Target, an HTH arsR-type domain-containing protein from Verrucomicrobiota: MPKIDCLPAMKALAEENRLRLMRLLLSGERSVNDLADATGMSQYNVSKHLRVLREAGLLTQEKQGQQRLYAIAPALAEHLADNASVLDLGCCQFDFKKLVS

Starting binder, a 117-residue nanobody (VHH): EVQLVESGGGLVQPGGSLRLSCVGSGRISFRLGAGWYRQAPGQEPEFLARIFFTDTTTYADSVKGRFTISRDLAKSTVYLQMDYLKPEDTAVYYCNAPISGTNEYAWGQGTQVTVSS

Predicted complex (target, then binder):
């Protein structure tokens, strides 16, 4: 079974803007500024969504000077790498490969 | 239980090349990604390159076109190919990588690179 708790992950992923952010982060780490530019969201809204995703265990952050870089959490990356980019929550499956296509 | 060991540093003339290696053991998982950093005396650590679990790579502007990150999962090794070296590249070089089963990263102890005539 995945190490990511089903309900928190489902709640975090059940929002269109957070899915857009996840799609971008599957290809590499991004700053809040990069994500805001790519999505058209305000930096405040991006930061708020990123916090929800990080608290659900889906993202990590690393401080780099004045910026925070966000990336797919190692635990999620390990699961996606082991399962052809599919996260099986038991009750449903997320195919992260389709999020980037 | 987890270890990262950098090697391949040394003294090289300006314009020269070096290839750094980072060997992981224990619960190091280079399939999840890896990064290279450097720190010169009296300066803050500087990010150089990262390879993501999808094989996407990113580079700091200061090294784009000169440095290349790669990995060999069968050898549990990550490389940093450094070309067209300049005196400004003189620093201790570190690798990091995720620790499998956690959200933490391990760091190596570093290898010295000196670019000088």
């Amino acid at each position: 079974m995945p190490k990511i708790d089903c309900l928190p992950a489902m709640k975090a992923l059940a929002e269109e803007n957070r899915l857009r952010l996840m799609r971008l982060l599957l290809s590499g780490e991004r700053s809040v500024n990069d994500l805001a530019d790519a999505t058209g969201m305000s930096q405040y809204n991006v930061s708020k969504h990123l916090r929800v995703l990080r608290e659900a265990g889906l993202l990590t952050q690393e401080k780099q000077g004045q910026q925070r870089l966000y990336a797919i959490a190692p635990a999620l990356a390990e699961h996606l790498a082991d399962n052809a980019s599919v996260l099986d929550l038991g009750c449903c499956q997320f195919d992260f490969k389709k999020l980037v296509s | 239980e987890v270890q990262l060991v950098e090697s391949g540093g040394g003294l090289v003339q300006p314009g020269g090349s070096l290839r750094l290696s980072c060997v992981g053991s224990g619960r190091i998982s280079f399939r999840l990604g890896a990064g290279w950093y450097r720190q010169a005396p009296g300066q803050e650590p500087e990010f150089l390159a990262r390879i993501f679990f999808t094989d996407t790579t990113t580079y700091a502007d200061s090294v784009k076109g000169r440095f290349t990150i790669s990995r060999d999962l069968a050898k549990s090794t990550v490389y940093l190919q450094m070309d067209y070296l300049k005196p400004e590249d003189t620093a201790v070089y570190y690798c990091n990588a995720p620790i499998s089963g956690t959200n933490e990263y391990a760091w190596g102890q570093g290898t010295q690179v000196t670019v000088s005539s």

The site combines a nonpolar patch (target Ile72, Pro74, Ala77 and Leu80) with acidic surroundings (target Glu29, Glu62, Glu78 and Asp82). Binder Leu32, Phe53, Pro98 and Tyr105 cover the patch, while binder Arg31 and Arg50 pair with the acids.

All structures here are computed, and every effect on binding is a prediction drawn from the modelled interface, not a measurement. Numbering is sequential along each chain and follows no antibody scheme. Substitutions are always in the binder and are made on the current lead, the best design so far.

## Round 1: positions 55, 100, 102 and 103

The substitutions are aspartate 55 to glycine, serine 100 to glutamate, threonine 102 to serine and asparagine 103 to aspartate. Asp55 in CDR2 has no consistent target contact. In CDR3, Ser100 hydrogen-bonds to target Glu78, Thr102 grazes target Pro74 and Ala75, and Asn103 bonds to the target Ala75 backbone.

What this set produces is far weaker predicted binding, so the starting design stays. The variant cannot be placed reliably on the target. New negative charge near target Glu78 is a plausible cause, though no substitution is isolated.

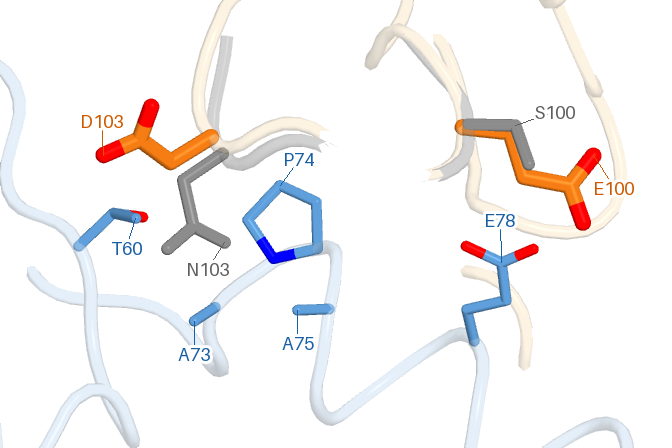
Asparagine 103 to aspartate and serine 100 to glutamate, overlaid on the earlier pose, with old side chains gray, new ones orange and target residues, including Pro74, Ala75 and Glu78, blue. Each close-up shows one of several predicted models, with close polar atoms joined by dashes; only those that persist from model to model count as bonds in the text.

## Round 2: position 101

This round changes glycine 101 to asparagine in CDR3. The glycine hydrogen-bonds to target Glu78 through its backbone.

Given this substitution, predicted binding drops, and the lead is unchanged. No dependable bound arrangement emerges, so contacts cannot explain the loss. The added side chain may be hard to accommodate as this particular design sits on the target.

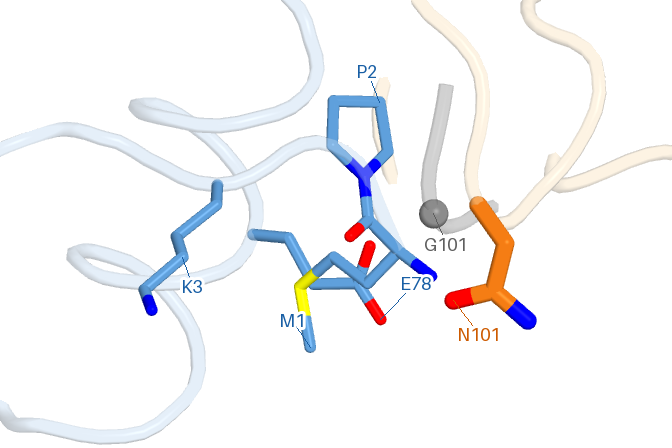
Glycine 101 to asparagine, with target Met1, Pro2, Lys3 and Glu78.

## Round 3: positions 31, 32, 50 and 53

CDR1 takes arginine 31 to tyrosine and leucine 32 to serine, and CDR2 takes arginine 50 to lysine and phenylalanine 53 to tyrosine. Arg31 forms salt bridges with target Glu78 and Asp82, and Arg50 with target Glu29 and Glu62. Leu32 rests on target Ala77 and Glu78, and Phe53 on target Ile72, Ala77 and Leu80.

When these enter the current lead, predicted binding improves greatly, and all four are carried forward.

Tyr53 keeps the phenylalanine's contacts, adds target Ala71 and hydrogen-bonds to the backbone of target Leu25 and Ile72. Tyr31 lies along target Ala77, Glu78 and Ala81, Ser32 fits against target Pro74, Ala77 and Glu78, and Lys50 retains the bridge to target Glu62. Nearby, binder Phe52 trades target Gly28 and Ile72 for Glu29, binder Thr54 meets target Gly28, and binder Thr56 bonds to target Glu29. A ring that covers nonpolar surface while its hydroxyl anchors to backbone probably suits position 53, but the credit belongs to the set.

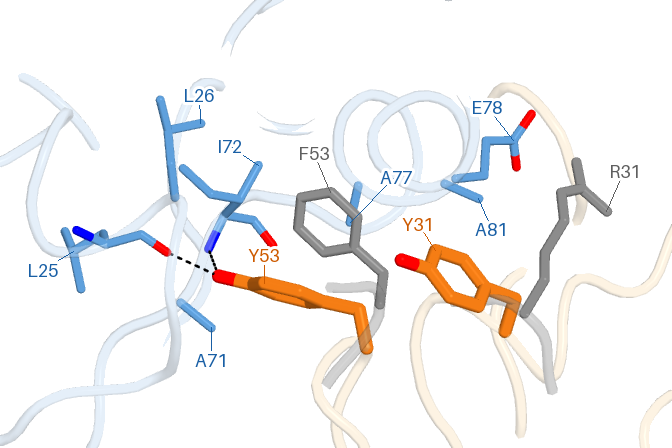
Phenylalanine 53 to tyrosine and arginine 31 to tyrosine, with target Leu25, Ile72, Ala77, Glu78 and Ala81.

## Round 4: positions 29, 53, 54 and 105

Here we have serine 29 to isoleucine, tyrosine 53 to phenylalanine, threonine 54 to leucine and tyrosine 105 to histidine. Ser29 in CDR1 brushes target Glu78, and Tyr53 makes the backbone bonds just described. Thr54 touches target Ser27 and Gly28 and bonds to Glu29, while Tyr105 in CDR3 covers target Pro74.

This variant will presumably bind far more weakly than the current lead, and it is dropped. Its position on the target is uncertain. Removing the hydroxyls at 53 and 54 could cost hydrogen bonds, though the other substitutions may contribute.

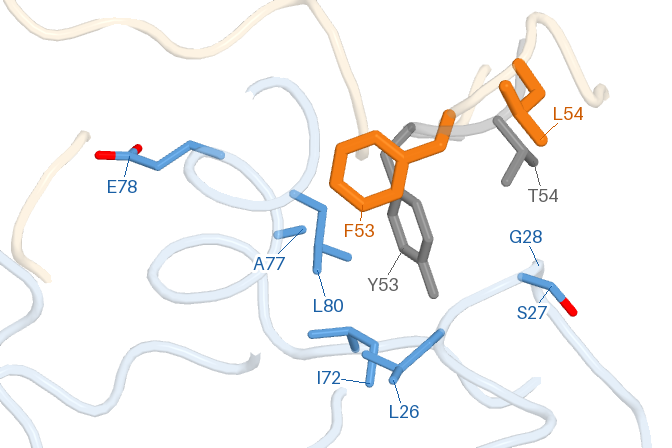
Tyrosine 53 to phenylalanine and threonine 54 to leucine, overlaid on the earlier pose, with target Ser27, Gly28, Ile72 and Leu80.

## Round 5: position 103

The substitution is asparagine 103 to tryptophan, at the CDR3 residue that bonds to the target Ala75 backbone.

The variant is predicted to be a much worse binder than the current lead and is set aside. No convincing complex forms in the model. A bulky indole is probably a poor replacement for a small amide working close to the target's main chain.

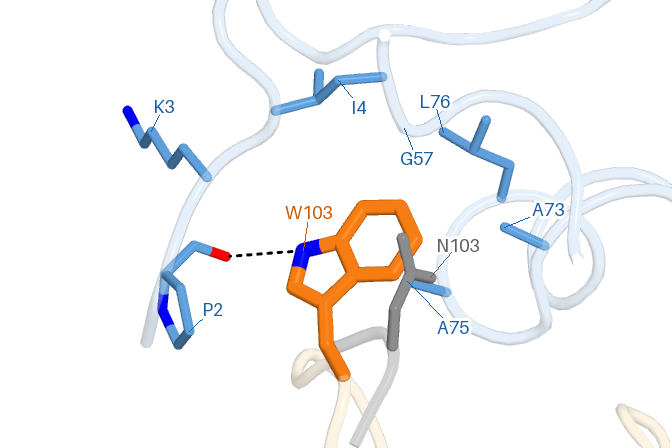
Asparagine 103 to tryptophan, with target Pro2, Lys3, Ile4, Gly57 and Ala75.

## Round 6: positions 31, 52, 53 and 56

This round combines tyrosine 31 to arginine, phenylalanine 52 to glycine, tyrosine 53 to phenylalanine and threonine 56 to arginine. Tyr31 lies on the target helix around Ala77, and Phe52 contacts target Glu29, Leu69 and Ala71. Tyr53 bonds to the target backbone, and Thr56 to target Glu29.

The modelled interaction suffers, so the lead stays.

Gly52 makes no lasting contact, and Phe53 keeps nonpolar contacts without the hydrogen bonds. Arg56 reaches target Gly28 and the Glu29 backbone but sits near the like charge of target Arg30. New salt bridges, from binder Arg31 to target Asp82 and binder Lys50 to target Glu29, apparently fail to compensate.

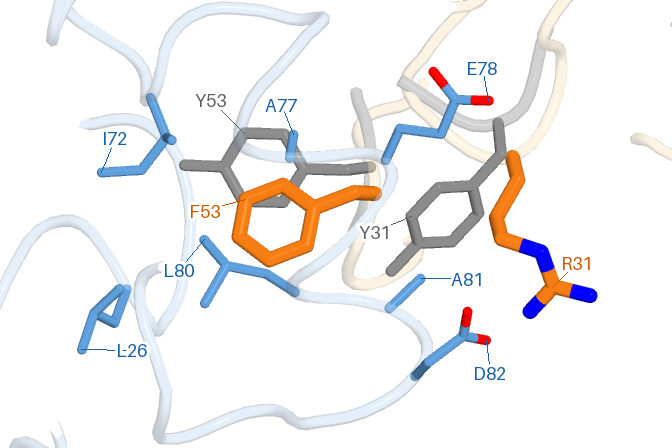
Tyrosine 53 to phenylalanine and tyrosine 31 to arginine, with target Leu26, Ile72, Leu80, Ala81 and Asp82.

## Round 7: position 31

Next is tyrosine 31 to asparagine alone. The tyrosine spans target Ala77, Glu78 and Ala81.

What this produces is weaker predicted binding, and Tyr31 is retained. Asn31 reaches only target Ala81, and binder Thr54, Thr56 and Thr58 lose contacts with target Gly28, Glu29 and Leu69, respectively. The broad ring likely covers the helix better and may also help seat CDR2.

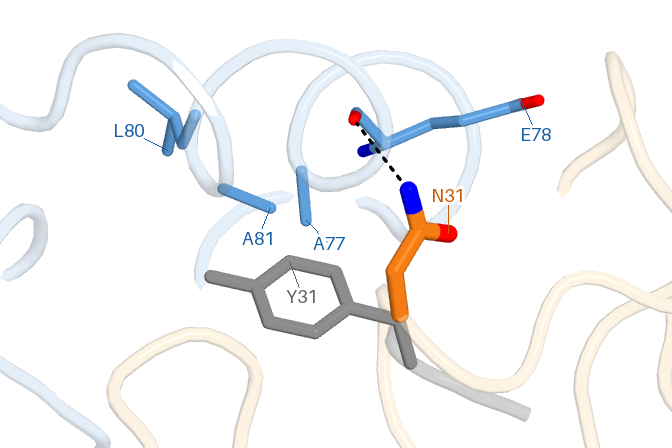
Tyrosine 31 to asparagine, with target Ala77, Glu78, Leu80 and Ala81.

## Round 8: position 103

Asparagine 103 to aspartate replaces the amide bonded to the target Ala75 backbone with a similarly shaped carboxylate.

With this substitution, computed binding falls sharply, so Asn103 stays. Asp103 still bonds to target Ala75 and touches Pro74, so the local contacts hardly explain the size of the loss. Elsewhere, binder Tyr53 gains target Leu26, but binder Tyr31, Thr54 and Thr56 lose contacts with target Glu78, Gly28 and Glu29. Partly burying a charge may be costly, and aspartate also lacks the amide's hydrogen-bond donor.

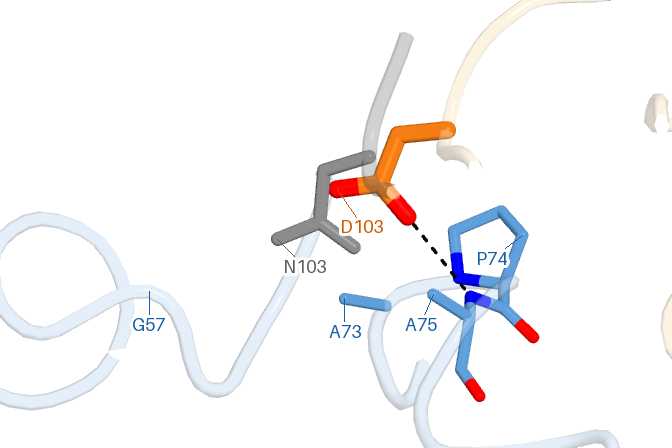
Asparagine 103 to aspartate, with target Gly57, Ala73, Pro74 and Ala75.

## Round 9: position 101

Glycine 101 to asparagine is now made on the lead from round 3. The glycine's contact is still its backbone bond to target Glu78.

When it is introduced, predicted binding improves greatly, and this variant becomes the current lead.

Asn101 keeps that bond and engages the target's N-terminus, lying against Met1 and Pro2, bonding to the Met1 backbone and pairing main chain to main chain with Lys3. It also hydrogen-bonds to target His79. Binder Ser29 settles against target Glu78, although binder Phe47 loses target Gln64 and binder Arg27 approaches the positive target Lys3.

The same substitution was unfavorable in round 2, so its value depends on the round 3 changes. They may seat the binder so that the amide can reach these partners.

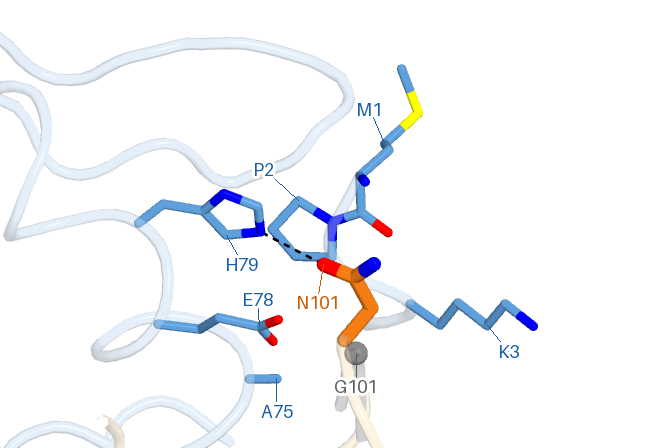
Glycine 101 to asparagine, with target Met1, Pro2, Lys3, Glu78 and His79.

## Round 10: positions 54, 56, 102 and 105

The set is threonine 54 to arginine, threonine 56 to isoleucine, threonine 102 to glycine and tyrosine 105 to glutamate. Thr54 now skims target Ser27 through Glu29, and Thr56 bonds to that glutamate. Thr102 shares a main-chain hydrogen bond with target Ala75, and Tyr105 rests on target Pro74.

This variant is expected to bind far more weakly than the current lead and is not kept. Its binding geometry is unresolved. Possible causes include losing the hydroxyl at 56, loosening CDR3 with glycine and placing a charge against the target proline.

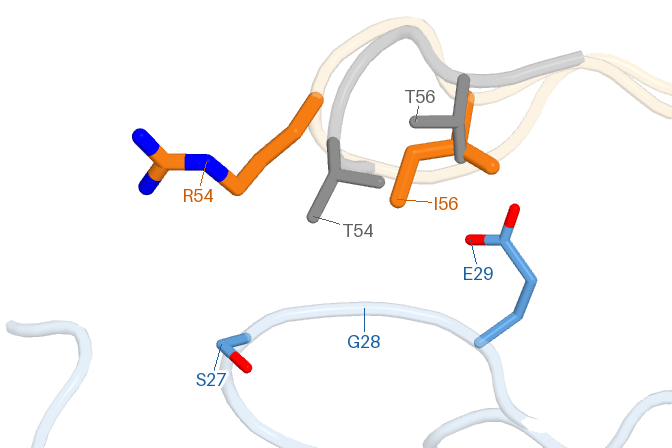
Threonine 54 to arginine and threonine 56 to isoleucine, overlaid on the earlier pose, with target Ser27, Gly28 and Glu29.

## Round 11: positions 31, 52, 53 and 101

This round makes tyrosine 31 to arginine, phenylalanine 52 to histidine, tyrosine 53 to phenylalanine and asparagine 101 to glycine. Tyr31 covers the target helix, Phe52 touches target Glu29 and Ala71, Tyr53 bonds to target Leu25 and Ile72, and Asn101 holds the target's N-terminus.

The result is predicted to be a much worse binder than the current lead, which stands.

Gly101 keeps only the bond to target Glu78, Phe53 loses the backbone bonds, and His52 touches just target Gly28. Arg31 contacts target Ala81 and bridges to Asp82. The combined loss of hydrogen bonds and helix coverage probably outweighs that bridge.

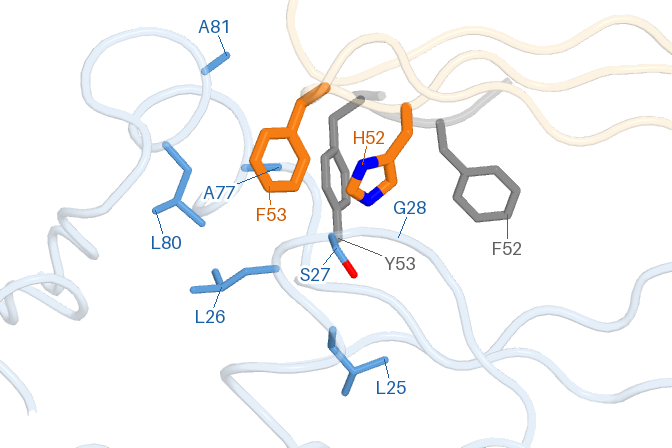
Tyrosine 53 to phenylalanine and phenylalanine 52 to histidine, with target Leu25, Gly28, Ala77 and Leu80.

## Round 12: positions 31, 32, 52 and 53

The substitutions are tyrosine 31 to arginine, serine 32 to leucine, phenylalanine 52 to glycine and tyrosine 53 to phenylalanine. The CDR1 pair contacts the target helix between Pro74 and Ala81. Phe52 meets target Glu29 and Ala71, and Tyr53 is anchored in the nonpolar patch.

The predicted interaction suffers badly, and nothing is carried forward. With no trustworthy placement, the cause is uncertain, but removing two rings and the Tyr53 hydroxyl while enlarging residue 32 could unsettle both loops.

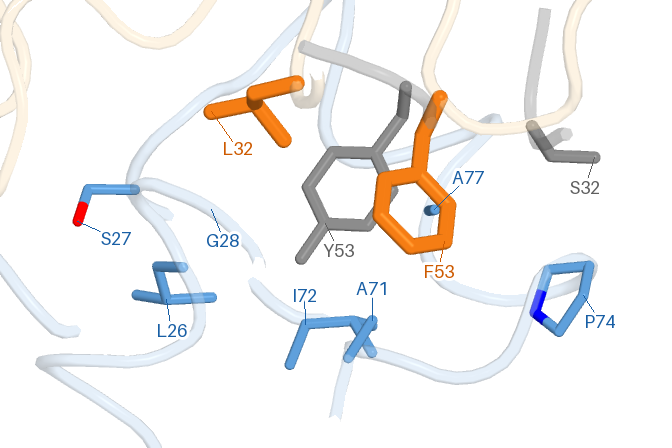
Tyrosine 53 to phenylalanine and serine 32 to leucine, with target Ala71, Ile72, Pro74 and Ala77.

## Round 13: positions 31, 52, 53 and 101

Phenylalanine 52 to tyrosine accompanies tyrosine 31 to arginine, tyrosine 53 to phenylalanine and asparagine 101 to glycine. In that order, the old residues contact the target at Glu29 and Ala71, the helix around Ala77, the Leu25 and Ile72 backbone, and the N-terminus.

What this combination produces is far weaker modelled binding, so the lead stays.

Tyr52 takes over the backbone bonds to target Leu25 and Ile72, but the binder shifts. Binder Lys50 loses its packing against target Glu62, and binder Thr56 and Asn103 lose bonds to target Glu29 and Gly57. Gly101 lacks the N-terminal contacts, and Arg31 again pairs with target Asp82. Rebuilding the tyrosine anchor one position over seems insufficient to offset these changes.

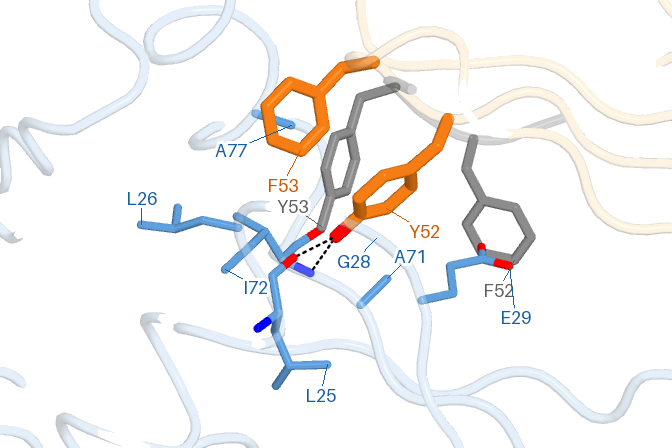
Tyrosine 53 to phenylalanine and phenylalanine 52 to tyrosine, with target Leu25, Gly28, Glu29, Ala71 and Ile72.

## Round 14: position 32

Serine 32 to methionine changes the CDR1 residue lying against target Pro74, Ala77 and Glu78.

Given methionine, predicted binding drops steeply, and Ser32 is retained. The model finds no reliable way to seat the variant. Space here is probably limited in this lead, although leucine did fit among the starting design's different neighbors.

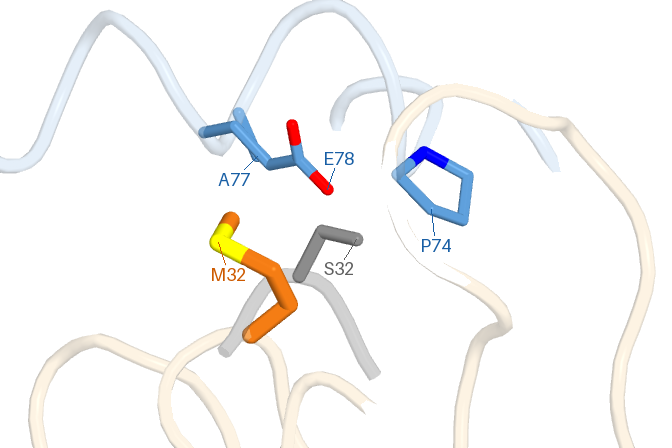
Serine 32 to methionine, with target Pro74, Ala77 and Glu78.

## Round 15: positions 29, 54, 56 and 59

This round tries serine 29 to arginine, threonine 54 to phenylalanine, threonine 56 to histidine and tyrosine 59 to glycine. Ser29 contacts target Glu78, and Thr56 bonds to target Glu29. Thr54 lightly touches target Ser27 through Glu29, as Tyr59 does target Gln64.

When these are introduced, expected binding declines heavily, and the lead is unchanged. The complex is too uncertain to read contacts from. Rings at 54 and 56 may crowd the target near Gly28, and glycine at 59 may weaken the support for CDR2.

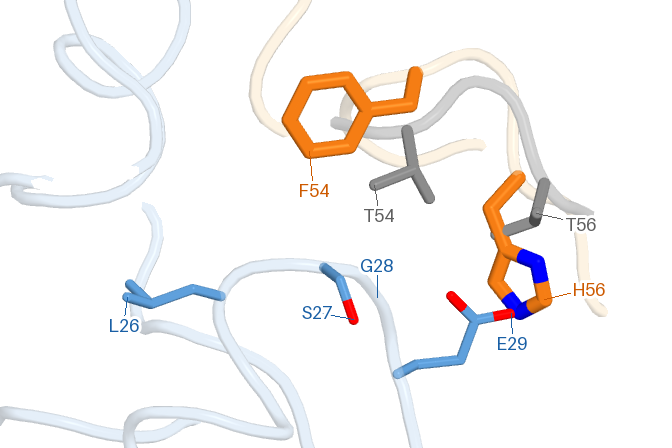
Threonine 54 to phenylalanine and threonine 56 to histidine, overlaid on the earlier pose, with target Leu26, Ser27, Gly28 and Glu29.

## Round 16: position 98

The substitution is proline 98 to phenylalanine in CDR3, where the proline sits against target Pro74.

This variant will presumably bind far more weakly than the current lead, so Pro98 stays. No clear binding mode appears. Proline likely offers both a compact nonpolar contact and a restraint on the loop, and phenylalanine could disturb either.

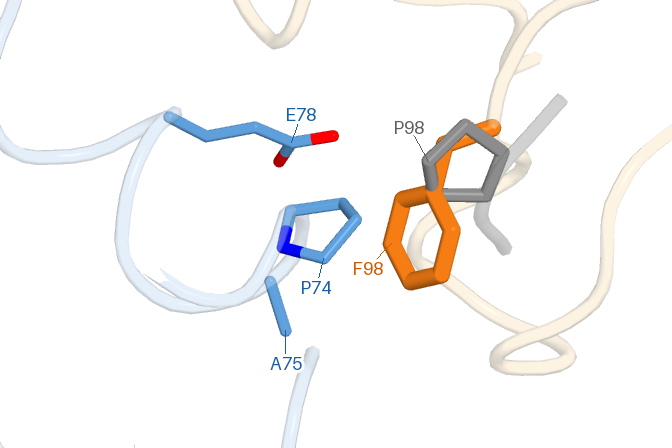
Proline 98 to phenylalanine, with target Pro74, Ala75 and Glu78.

## The resulting design

The best design overall comes from round 9: EVQLVESGGGLVQPGGSLRLSCVGSGRISFYSGAGWYRQAPGQEPEFLAKIFYTDTTTYADSVKGRFTISRDLAKSTVYLQMDYLKPEDTAVYYCNAPISNTNEYAWGQGTQVTVSS

It carries arginine 31 to tyrosine, leucine 32 to serine, arginine 50 to lysine, phenylalanine 53 to tyrosine and glycine 101 to asparagine. Its interface is modelled with confidence, and it is predicted to bind far better than the starting design.

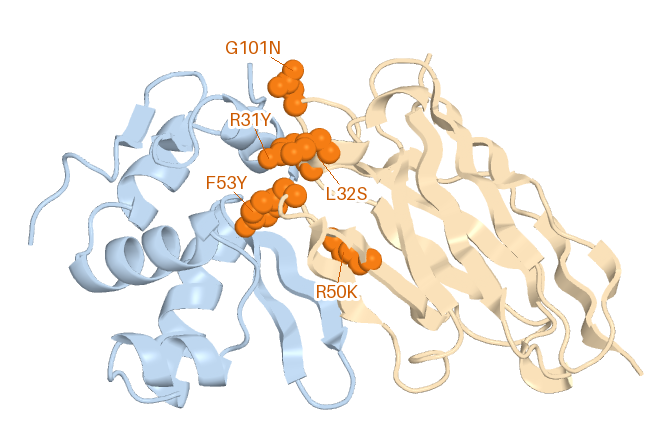
The whole final complex, with the target pale blue, the binder pale orange and side chains that differ from the start as orange spheres.

For this target, the predictions favor aromatic coverage of the nonpolar surface together with neutral groups that hydrogen-bond to exposed backbone. Single substitutions support binder Tyr31 along the helix, small Ser32 and compact Pro98 beside target Pro74, and an uncharged amide at 103. They also support binder Asn101 at the target's N-terminus, but only with the round 3 changes present.

Binder Tyr53 with its backbone bonds, Phe52 beside it, Lys50 opposite target Glu62, Thr56 at target Glu29 and Tyr105 over target Pro74 also belong to the favored interface, though they were only varied in groups.

The predictions disfavor extra bulk at binder positions 32, 98 and 103 and negative charge at 103. Less certainly, they disfavor large residues at 54 and 56 and loss of the hydroxyl at 53. Although the site is acidic, no set that added an arginine improved predicted binding.